# Antibody swaps against a DUF1871 domain-containing protein

The target is a DUF1871 domain-containing protein from Eubacteriales.

Target (residues unprefixed): MDDRYFRIVDRCLLDWDVMQLFPGAPQDEYEAEAYAIAARLPDCRCESDVQQCLYEVFAAAFGELAPERDACKKTAERIWAEIKA

Starting antibody Fv (heavy chain H:, light chain L:, each numbered sequentially): VH: EVQLQESGPSLVKPSQTLSLTCSVTGDSMSNSSISWIRKFPGNKLEYMGYIPTLGGVLYHPSLKSRISITRDTSKNQYYLQLNSVTTEDTATYYCARYNLPYWGQGTSVTVSS VL: DIVLTQSPATLSVTPGDSVSLSCRASQSIDLLIHWYQQKSHESPRLLIKYTKKLVSGIPSRFSGSGSGTDFTLSINSVETEDFGMYFCQQIFIGPKTFGGGTKLEIK

The predicted pose of the binder on its target:
Amino acid sequence: MDDRYFRIVDRCLLDWDVMQLFPGAPQDEYEAEAYAIAARLPDCRCESDVQQCLYEVFAAAFGELAPERDACKKTAERIWAEIKA
Amino acid sequence: EVQLQESGPSLVKPSQTLSLTCSVTGDSMSNSSISWIRKFPGNKLEYMGYIPTLGGVLYHPSLKSRISITRDTSKNQYYLQLNSVTTEDTATYYCARYNLPYWGQGTSVTVSS
Amino acid sequence: DIVLTQSPATLSVTPGDSVSLSCRASQSIDLLIHWYQQKSHESPRLLIKYTKKLVSGIPSRFSGSGSGTDFTLSINSVETEDFGMYFCQQIFIGPKTFGGGTKLEIK
């Protein structure tokens, strides 16, 4: 369970690369955020819950550098679709 | 192999600015997020802040008014400035990768008259 | 700010003893804690990631457990090279603060 959710989230965060780290940074730069989001996914009931989760995790990790909630919407939709497939 | 090396003065007078450099070498390190951490006498560690690869810097709130972390991407170097130092800023200063186990060797800085 | 409280401050043991080091967070940090060892005049060495994930090259006598606010680093059958400082670090909220440390020393 946690491994599948982690792999889905990790891939989606790498593709999103909201902090614009790649290609220069190691592939594990979002590992902590992916782990935190994956741990909360069982409690999410809709895309908006995932969007809020992304927002909160990145705000906690990056503070004022973190994306606004609206910027998390597309990635939240992708994560939700992949965990429901 | 990833290597981080801190450099700078070992002695700084109170009220001056402490300036340190972190030089990063290794094949995949052209665009890294770097953290600055210090260890006080008495073995307490303080996370000072970090600079993500492409924007902004996150500082510890207690240091925000007098700390600056910057970088020079062409040299793969990262810089720490701490203004208005006091003897309480005496510590060993480290740079480290954001999510990797690689820490520099540390550089000892004494703040004394 | 998240405060990490490590206990005990000092732990005196004989090689061969098994020990547990505590780290308590002032609020839930999920599983987002790392453990470091630091010997005199060395840089910190990462032992455990995310509560219980042993870092490659770290002896299996080290293990981690816990969740939420209460976390433990365990050393089964302490060896002489294990003496030194141990720190926990929360990686839940930036900036990623450290605990005050536990000194593991020979009895």

All structures and binding outcomes here are computational predictions, not measurements.

## H:Leu54→Asn, L:Asp30→Leu, L:Ile93→Lys

H:Leu54 in CDR-H2 rests on Gln20, L:Asp30 in CDR-L1 forms a salt bridge with Arg40, and L:Ile93 in CDR-L3 contacts Ala60. What does swapping all three do?

Result: Computed binding goes up, and this mutant becomes the parent, the base for further swaps. H:Asn54 hydrogen-bonds to the Met19 backbone and contacts Leu21, L:Leu30 lies against Ala36 and Arg40, and L:Lys93 still meets Ala60. H:Thr53 also gains a bond to the Leu21 backbone. Firmer loop anchoring may contribute, though no swap is tested alone.

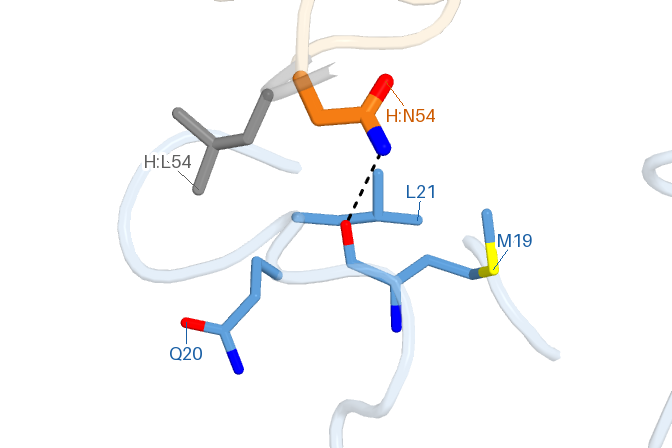
H:Leu54→Asn beside Met19, Gln20 and Leu21, with the old side chain gray, the new one orange and the target blue. Each close-up shows one of several predicted models, with close polar atoms joined by dashes; the description keeps to bonds found in a majority of the models.

## L:Leu32→Ile, L:Ile33→Leu, L:Ile91→Ser

L:Leu32 sits against helical Ala36, L:Ile33 has no stable target contact, and L:Ile91 grazes Ala32. How does this combination fare?

Result: The predicted effect is strongly negative, so the parent stays. L:Ile32 adds Ala32, while the other two positions gain nothing. Heavy-chain packing on Leu21, Gly24 and Ala25 is lost, suggesting a shift across the interface.

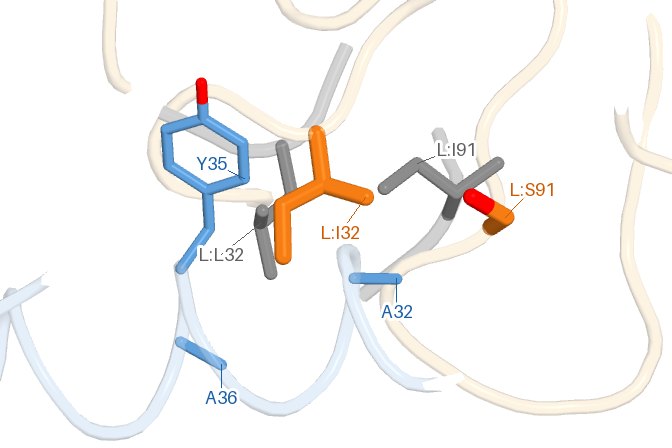
L:Leu32→Ile and L:Ile91→Ser with Ala32, Tyr35 and Ala36.

## H:Thr53→Gly, H:Pro101→Asp, L:Leu32→Val

H:Thr53 bonds to the Leu21 backbone and contacts Ala25, H:Pro101 in CDR-H3 has no lasting contact, and L:Leu32 meets Ala36. Does computed binding change?

Result: It goes down, and the swaps are dropped. L:Val32 keeps Ala36, but H:Gly53 only brushes Leu21 and H:Asp101 lies near Asp28. The lost bond and like-charge repulsion are both plausible costs.

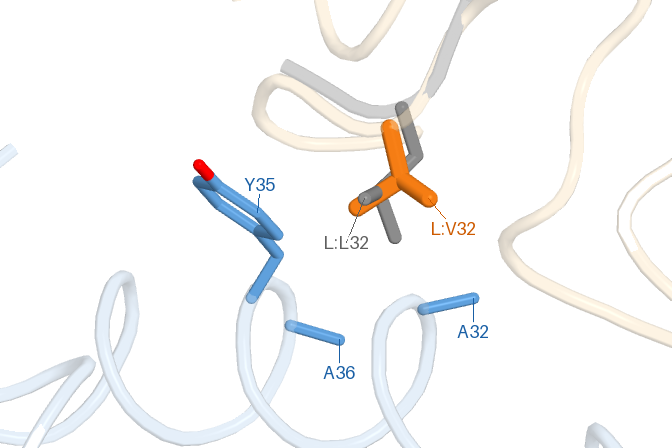
L:Leu32→Val with Ala32, Tyr35 and Ala36.

## H:Leu58→Ile

H:Leu58 in CDR-H2 lies against Phe62 and Leu65. Does the side chain's branching matter?

Result: The swap is expected to hurt and is discarded. H:Ile58 reaches only Phe62, perhaps because branching nearer the backbone fits this spot less well.

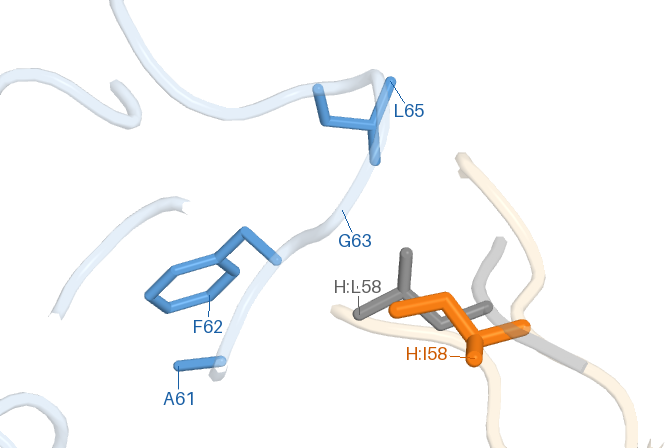
H:Leu58→Ile with Ala61, Phe62, Gly63 and Leu65.

## L:Phe92→Tyr

L:Phe92 in CDR-L3 just skims Ala60. What does an added hydroxyl do?

Result: It is predicted to be advantageous and joins the parent. L:Tyr92 lightly touches Ala60 and Ala61, too little to explain the gain.

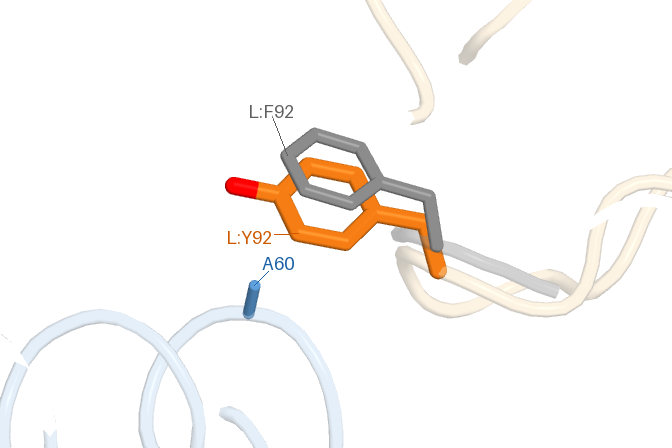
L:Phe92→Tyr beside Ala60.

## H:Pro52→Leu

H:Pro52 in CDR-H2 makes only glancing contact with Leu21. How does a longer side chain fare?

Result: This mutant is a better predicted binder and becomes the parent. H:Leu52 nestles against Leu21 and Phe62, probably burying more hydrophobic surface. H:Tyr50 gains a bond to the Ala61 backbone, while H:Leu58 loses Leu65.

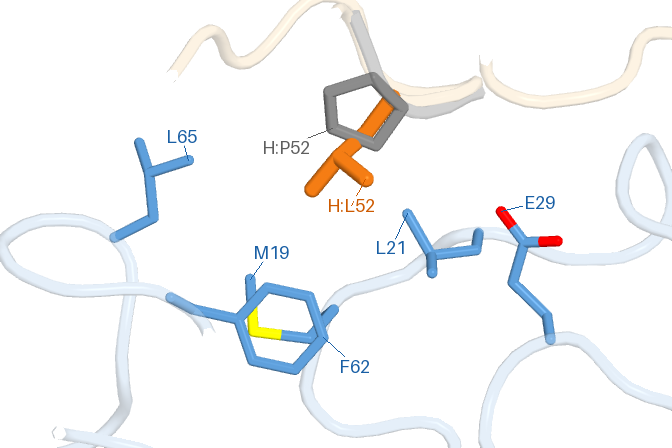
H:Pro52→Leu with Met19, Leu21, Glu29, Phe62 and Leu65.

## H:Asn54→Arg

H:Asn54 bonds to the Met19 backbone and contacts Leu21. What happens with a long, charged residue here?

Result: Computed binding goes down, so asparagine stays. H:Arg54 trades those contacts for bonding and packing with Gln20, and H:Thr53 loses Ala25. A short amide seems better placed to hold this loop's backbone.

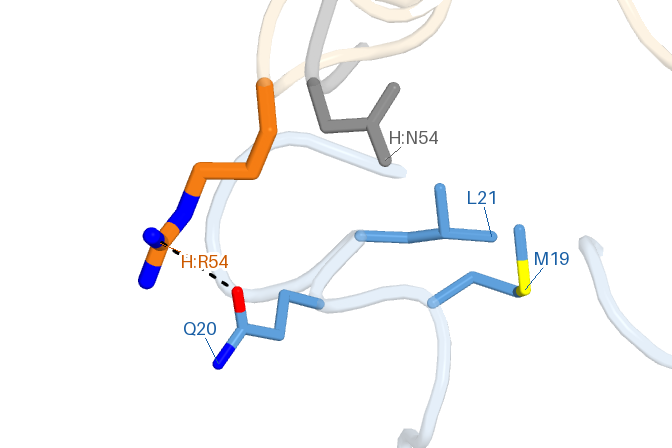
H:Asn54→Arg with Met19, Gln20 and Leu21.

## H:Tyr50→Thr

H:Tyr50 in CDR-H2 hydrogen-bonds to the Ala61 backbone. What follows from shortening it?

Result: The swap is predicted to be tolerated but brings no gain, and the parent stands. H:Thr50 has no stable contact and H:Leu52 loses Leu21, while H:Leu58 regains Leu65. The tyrosine's bond appears dispensable or compensated.

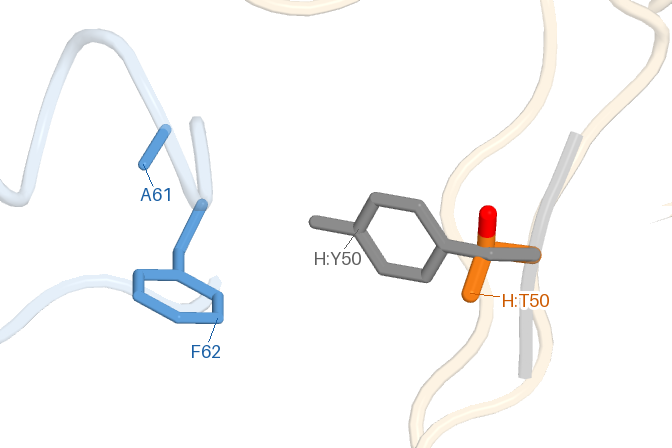
H:Tyr50→Thr with Ala61 and Phe62.

## H:Thr53→Val, H:Gly56→Asp, L:Tyr50→His

H:Thr53 holds the Leu21 backbone and Ala25, and H:Gly56 grazes Leu65. L:Tyr50 in CDR-L2 lies across Glu31, Ala32 and Tyr35, bonding to Glu31 and the Ala32 backbone. What is the joint effect?

Result: The set is predicted to be damaging and is rejected. H:Val53 contacts Leu21, Gly24 and Ala25 without a hydrogen bond, L:His50 loses only the Ala32 bond, and H:Asp56 puts a charge against hydrophobic Leu65. Any of these could be responsible.

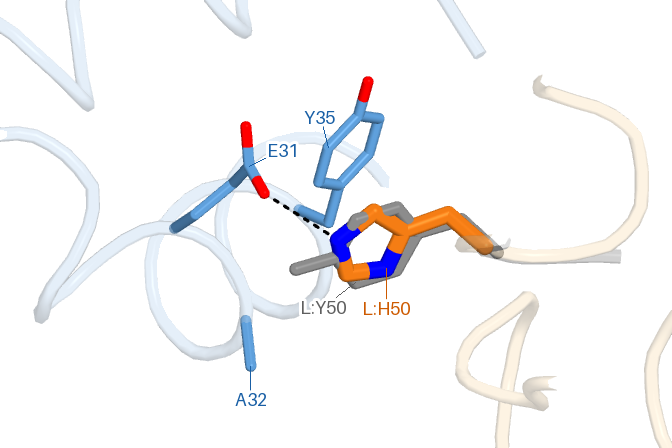
L:Tyr50→His with Glu31, Ala32 and Tyr35.

## H:Tyr98→Arg, L:Gly94→Thr, L:Lys96→Tyr

H:Tyr98 in CDR-H3 brushes Glu29, Glu33 and Phe62. In CDR-L3, L:Gly94 shares a backbone hydrogen bond with Ala60, and L:Lys96 has no lasting contact. How do the three swaps fare?

Result: The predicted effect is positive, making this the new parent. H:Arg98 forms a salt bridge with Glu29, bonds to its backbone and rests on Phe62. L:Thr94 adds a second bond to the Ala60 backbone and contacts Ala61, which L:Tyr96 grazes. Charge pairing and extra bonds plausibly help, but their shares are unknown.

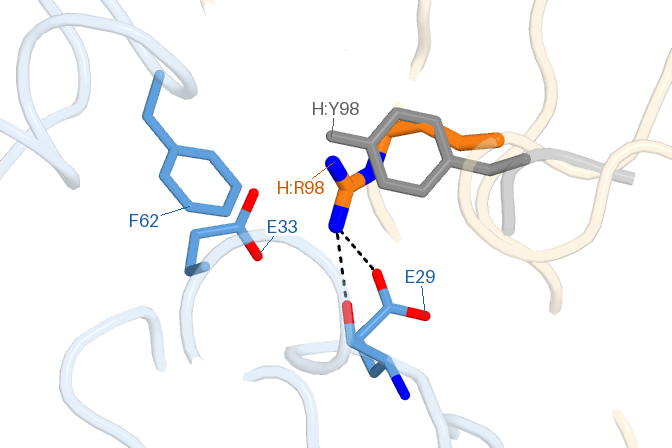
H:Tyr98→Arg with Glu29, Glu33 and Phe62.

## H:Thr53→Tyr, H:Leu58→His, L:Leu30→Trp

H:Thr53 holds the Leu21 backbone and Ala25, H:Leu58 meets Phe62 and Gly63, and L:Leu30 covers Ala36 and Arg40. What do three aromatic side chains do?

Result: Computed binding is about the same, so the parent stays. H:Tyr53 trades its contacts for Gly24, H:His58 only skims its partners, and L:Trp30 covers Ala39 and Arg40. New light-chain packing on the helix may offset the heavy-chain losses.

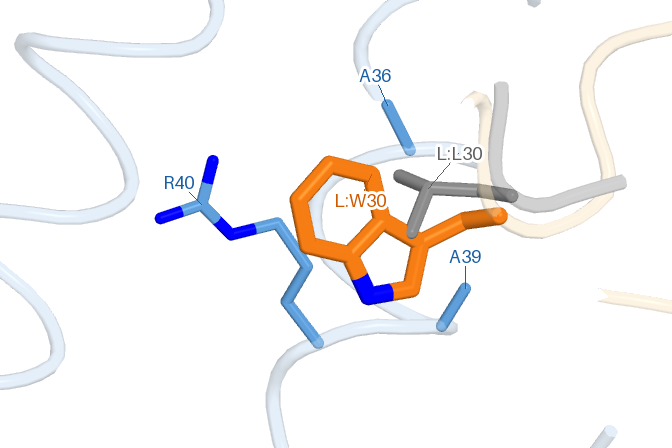
L:Leu30→Trp with Ala36, Ala39 and Arg40.

## H:Asn31→Gln

H:Asn31 in CDR-H1 lightly touches Gly24 and Ala25. Does a longer amide matter?

Result: The predicted effect is neutral, and the swap is not kept. H:Gln31 makes a backbone-to-backbone bond with Gly24 while H:Arg97 loses Pro26, possibly an even trade.

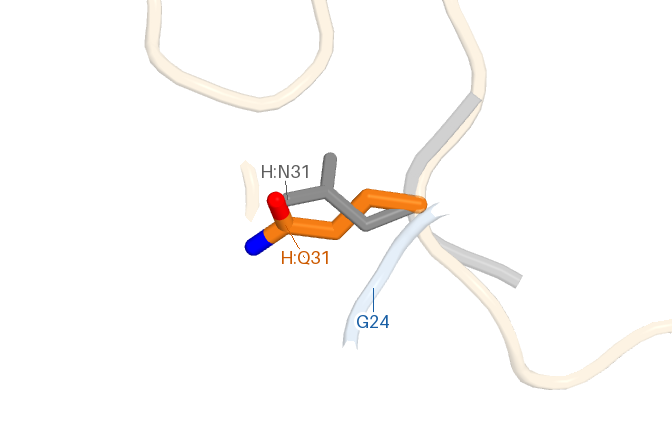
H:Asn31→Gln beside Gly24.

## L:Tyr50→Pro, L:Ile91→Phe, L:Tyr96→Phe

L:Tyr50 packs along Glu31, Ala32 and Tyr35 with two hydrogen bonds. L:Ile91 grazes Ala32, and L:Tyr96 grazes Ala61. How does this mutant compare?

Result: It is a poorer predicted binder and is set aside. L:Phe91 settles against Ala32 and L:Phe96 still skims Ala61, but L:Pro50 retains only Tyr35. Losing both bonds is a likely cost, though not an isolated one.

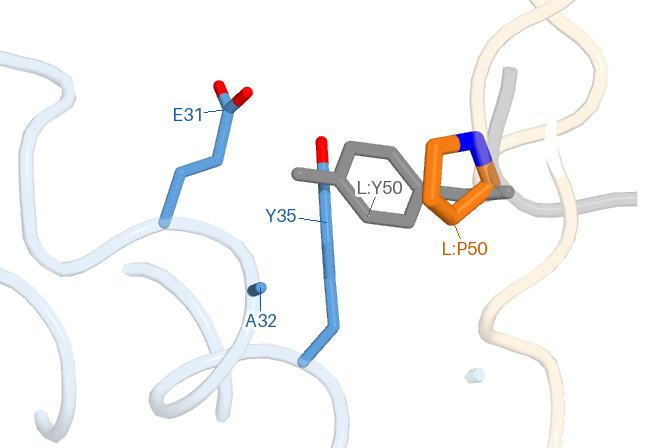
L:Tyr50→Pro with Glu31, Ala32 and Tyr35.

## L:Leu32→Met

L:Leu32 now rests on Ala32 and Ala36. What does a more flexible side chain change?

Result: Methionine is predicted to be tolerated, with no gain, so leucine stays. L:Met32 adds Tyr35, while L:Tyr92 loses Ala36 and H:Arg97 loses Pro26. Either hydrophobic residue seems to suit this helix face.

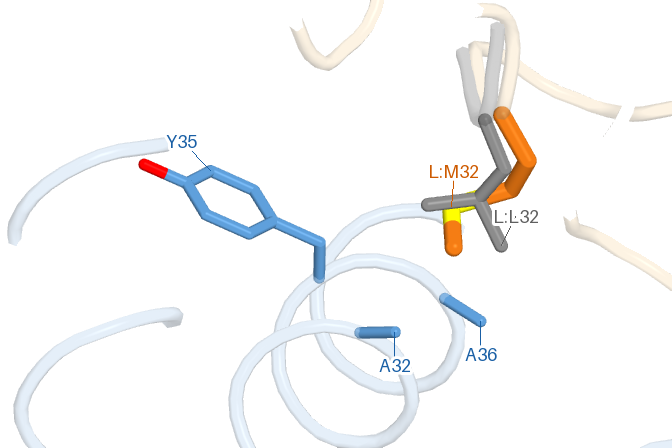
L:Leu32→Met with Ala32, Tyr35 and Ala36.

## H:Thr53→Ser, L:Leu32→Ile, L:Ile91→Ser

H:Thr53 holds the Leu21 backbone and Ala25, L:Leu32 covers Ala32 and Ala36, and L:Ile91 grazes Ala32. What is the outcome?

Result: Computed binding holds level, and the parent is retained. H:Ser53 preserves both contacts, presumably helped by its hydroxyl. L:Ile32 meets Tyr35 and Ala36, and L:Ser91 still grazes Ala32. The earlier large drop with these light-chain swaps may therefore reflect L:Ile33→Leu or the different surrounding residues.

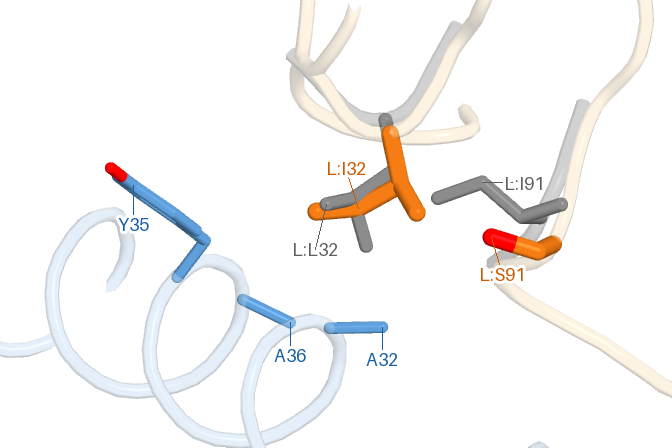
L:Leu32→Ile and L:Ile91→Ser with Ala32, Tyr35 and Ala36.

## What this target wants

The best design is a far better predicted binder than the start, with a confidently modelled interface. It carries H:Pro52→Leu, H:Leu54→Asn, H:Tyr98→Arg, L:Asp30→Leu, L:Phe92→Tyr, L:Ile93→Lys, L:Gly94→Thr and L:Lys96→Tyr.

Final design: VH: EVQLQESGPSLVKPSQTLSLTCSVTGDSMSNSSISWIRKFPGNKLEYMGYILTNGGVLYHPSLKSRISITRDTSKNQYYLQLNSVTTEDTATYYCARRNLPYWGQGTSVTVSS VL: DIVLTQSPATLSVTPGDSVSLSCRASQSILLLIHWYQQKSHESPRLLIKYTKKLVSGIPSRFSGSGSGTDFTLSINSVETEDFGMYFCQQIYKTPYTFGGGTKLEIK

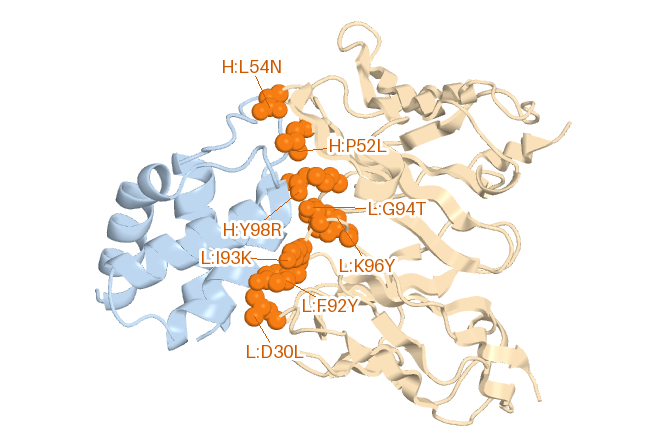
The final complex, with the target pale blue, the binder pale orange and side chains that differ from the start as orange spheres.

In CDR-H2, the predictions favor leucine at H:52 against Leu21 and Phe62, and short polar residues at H:53 and H:54 that bond to the Leu21 and Met19 backbones. In CDR-H3, they favor positive charge, with H:Arg97 and H:Arg98 facing Asp28 and Glu29.

On the light chain, they favor hydrophobic side chains at L:30 and L:32 along the helix bearing Ala36, and tyrosine at L:50 beside Glu31, Ala32 and Tyr35. Tyrosine is preferred to phenylalanine at L:92, and L:Thr94 suits the backbone of Ala60.

The clearest swaps to avoid are H:Leu58→Ile and H:Asn54→Arg, each expected to hurt on its own. Evidence from combined swaps also cautions against acidic residues near Asp28 or Leu65, glycine or valine at H:53, and replacements that remove the hydrogen bonds of L:Tyr50.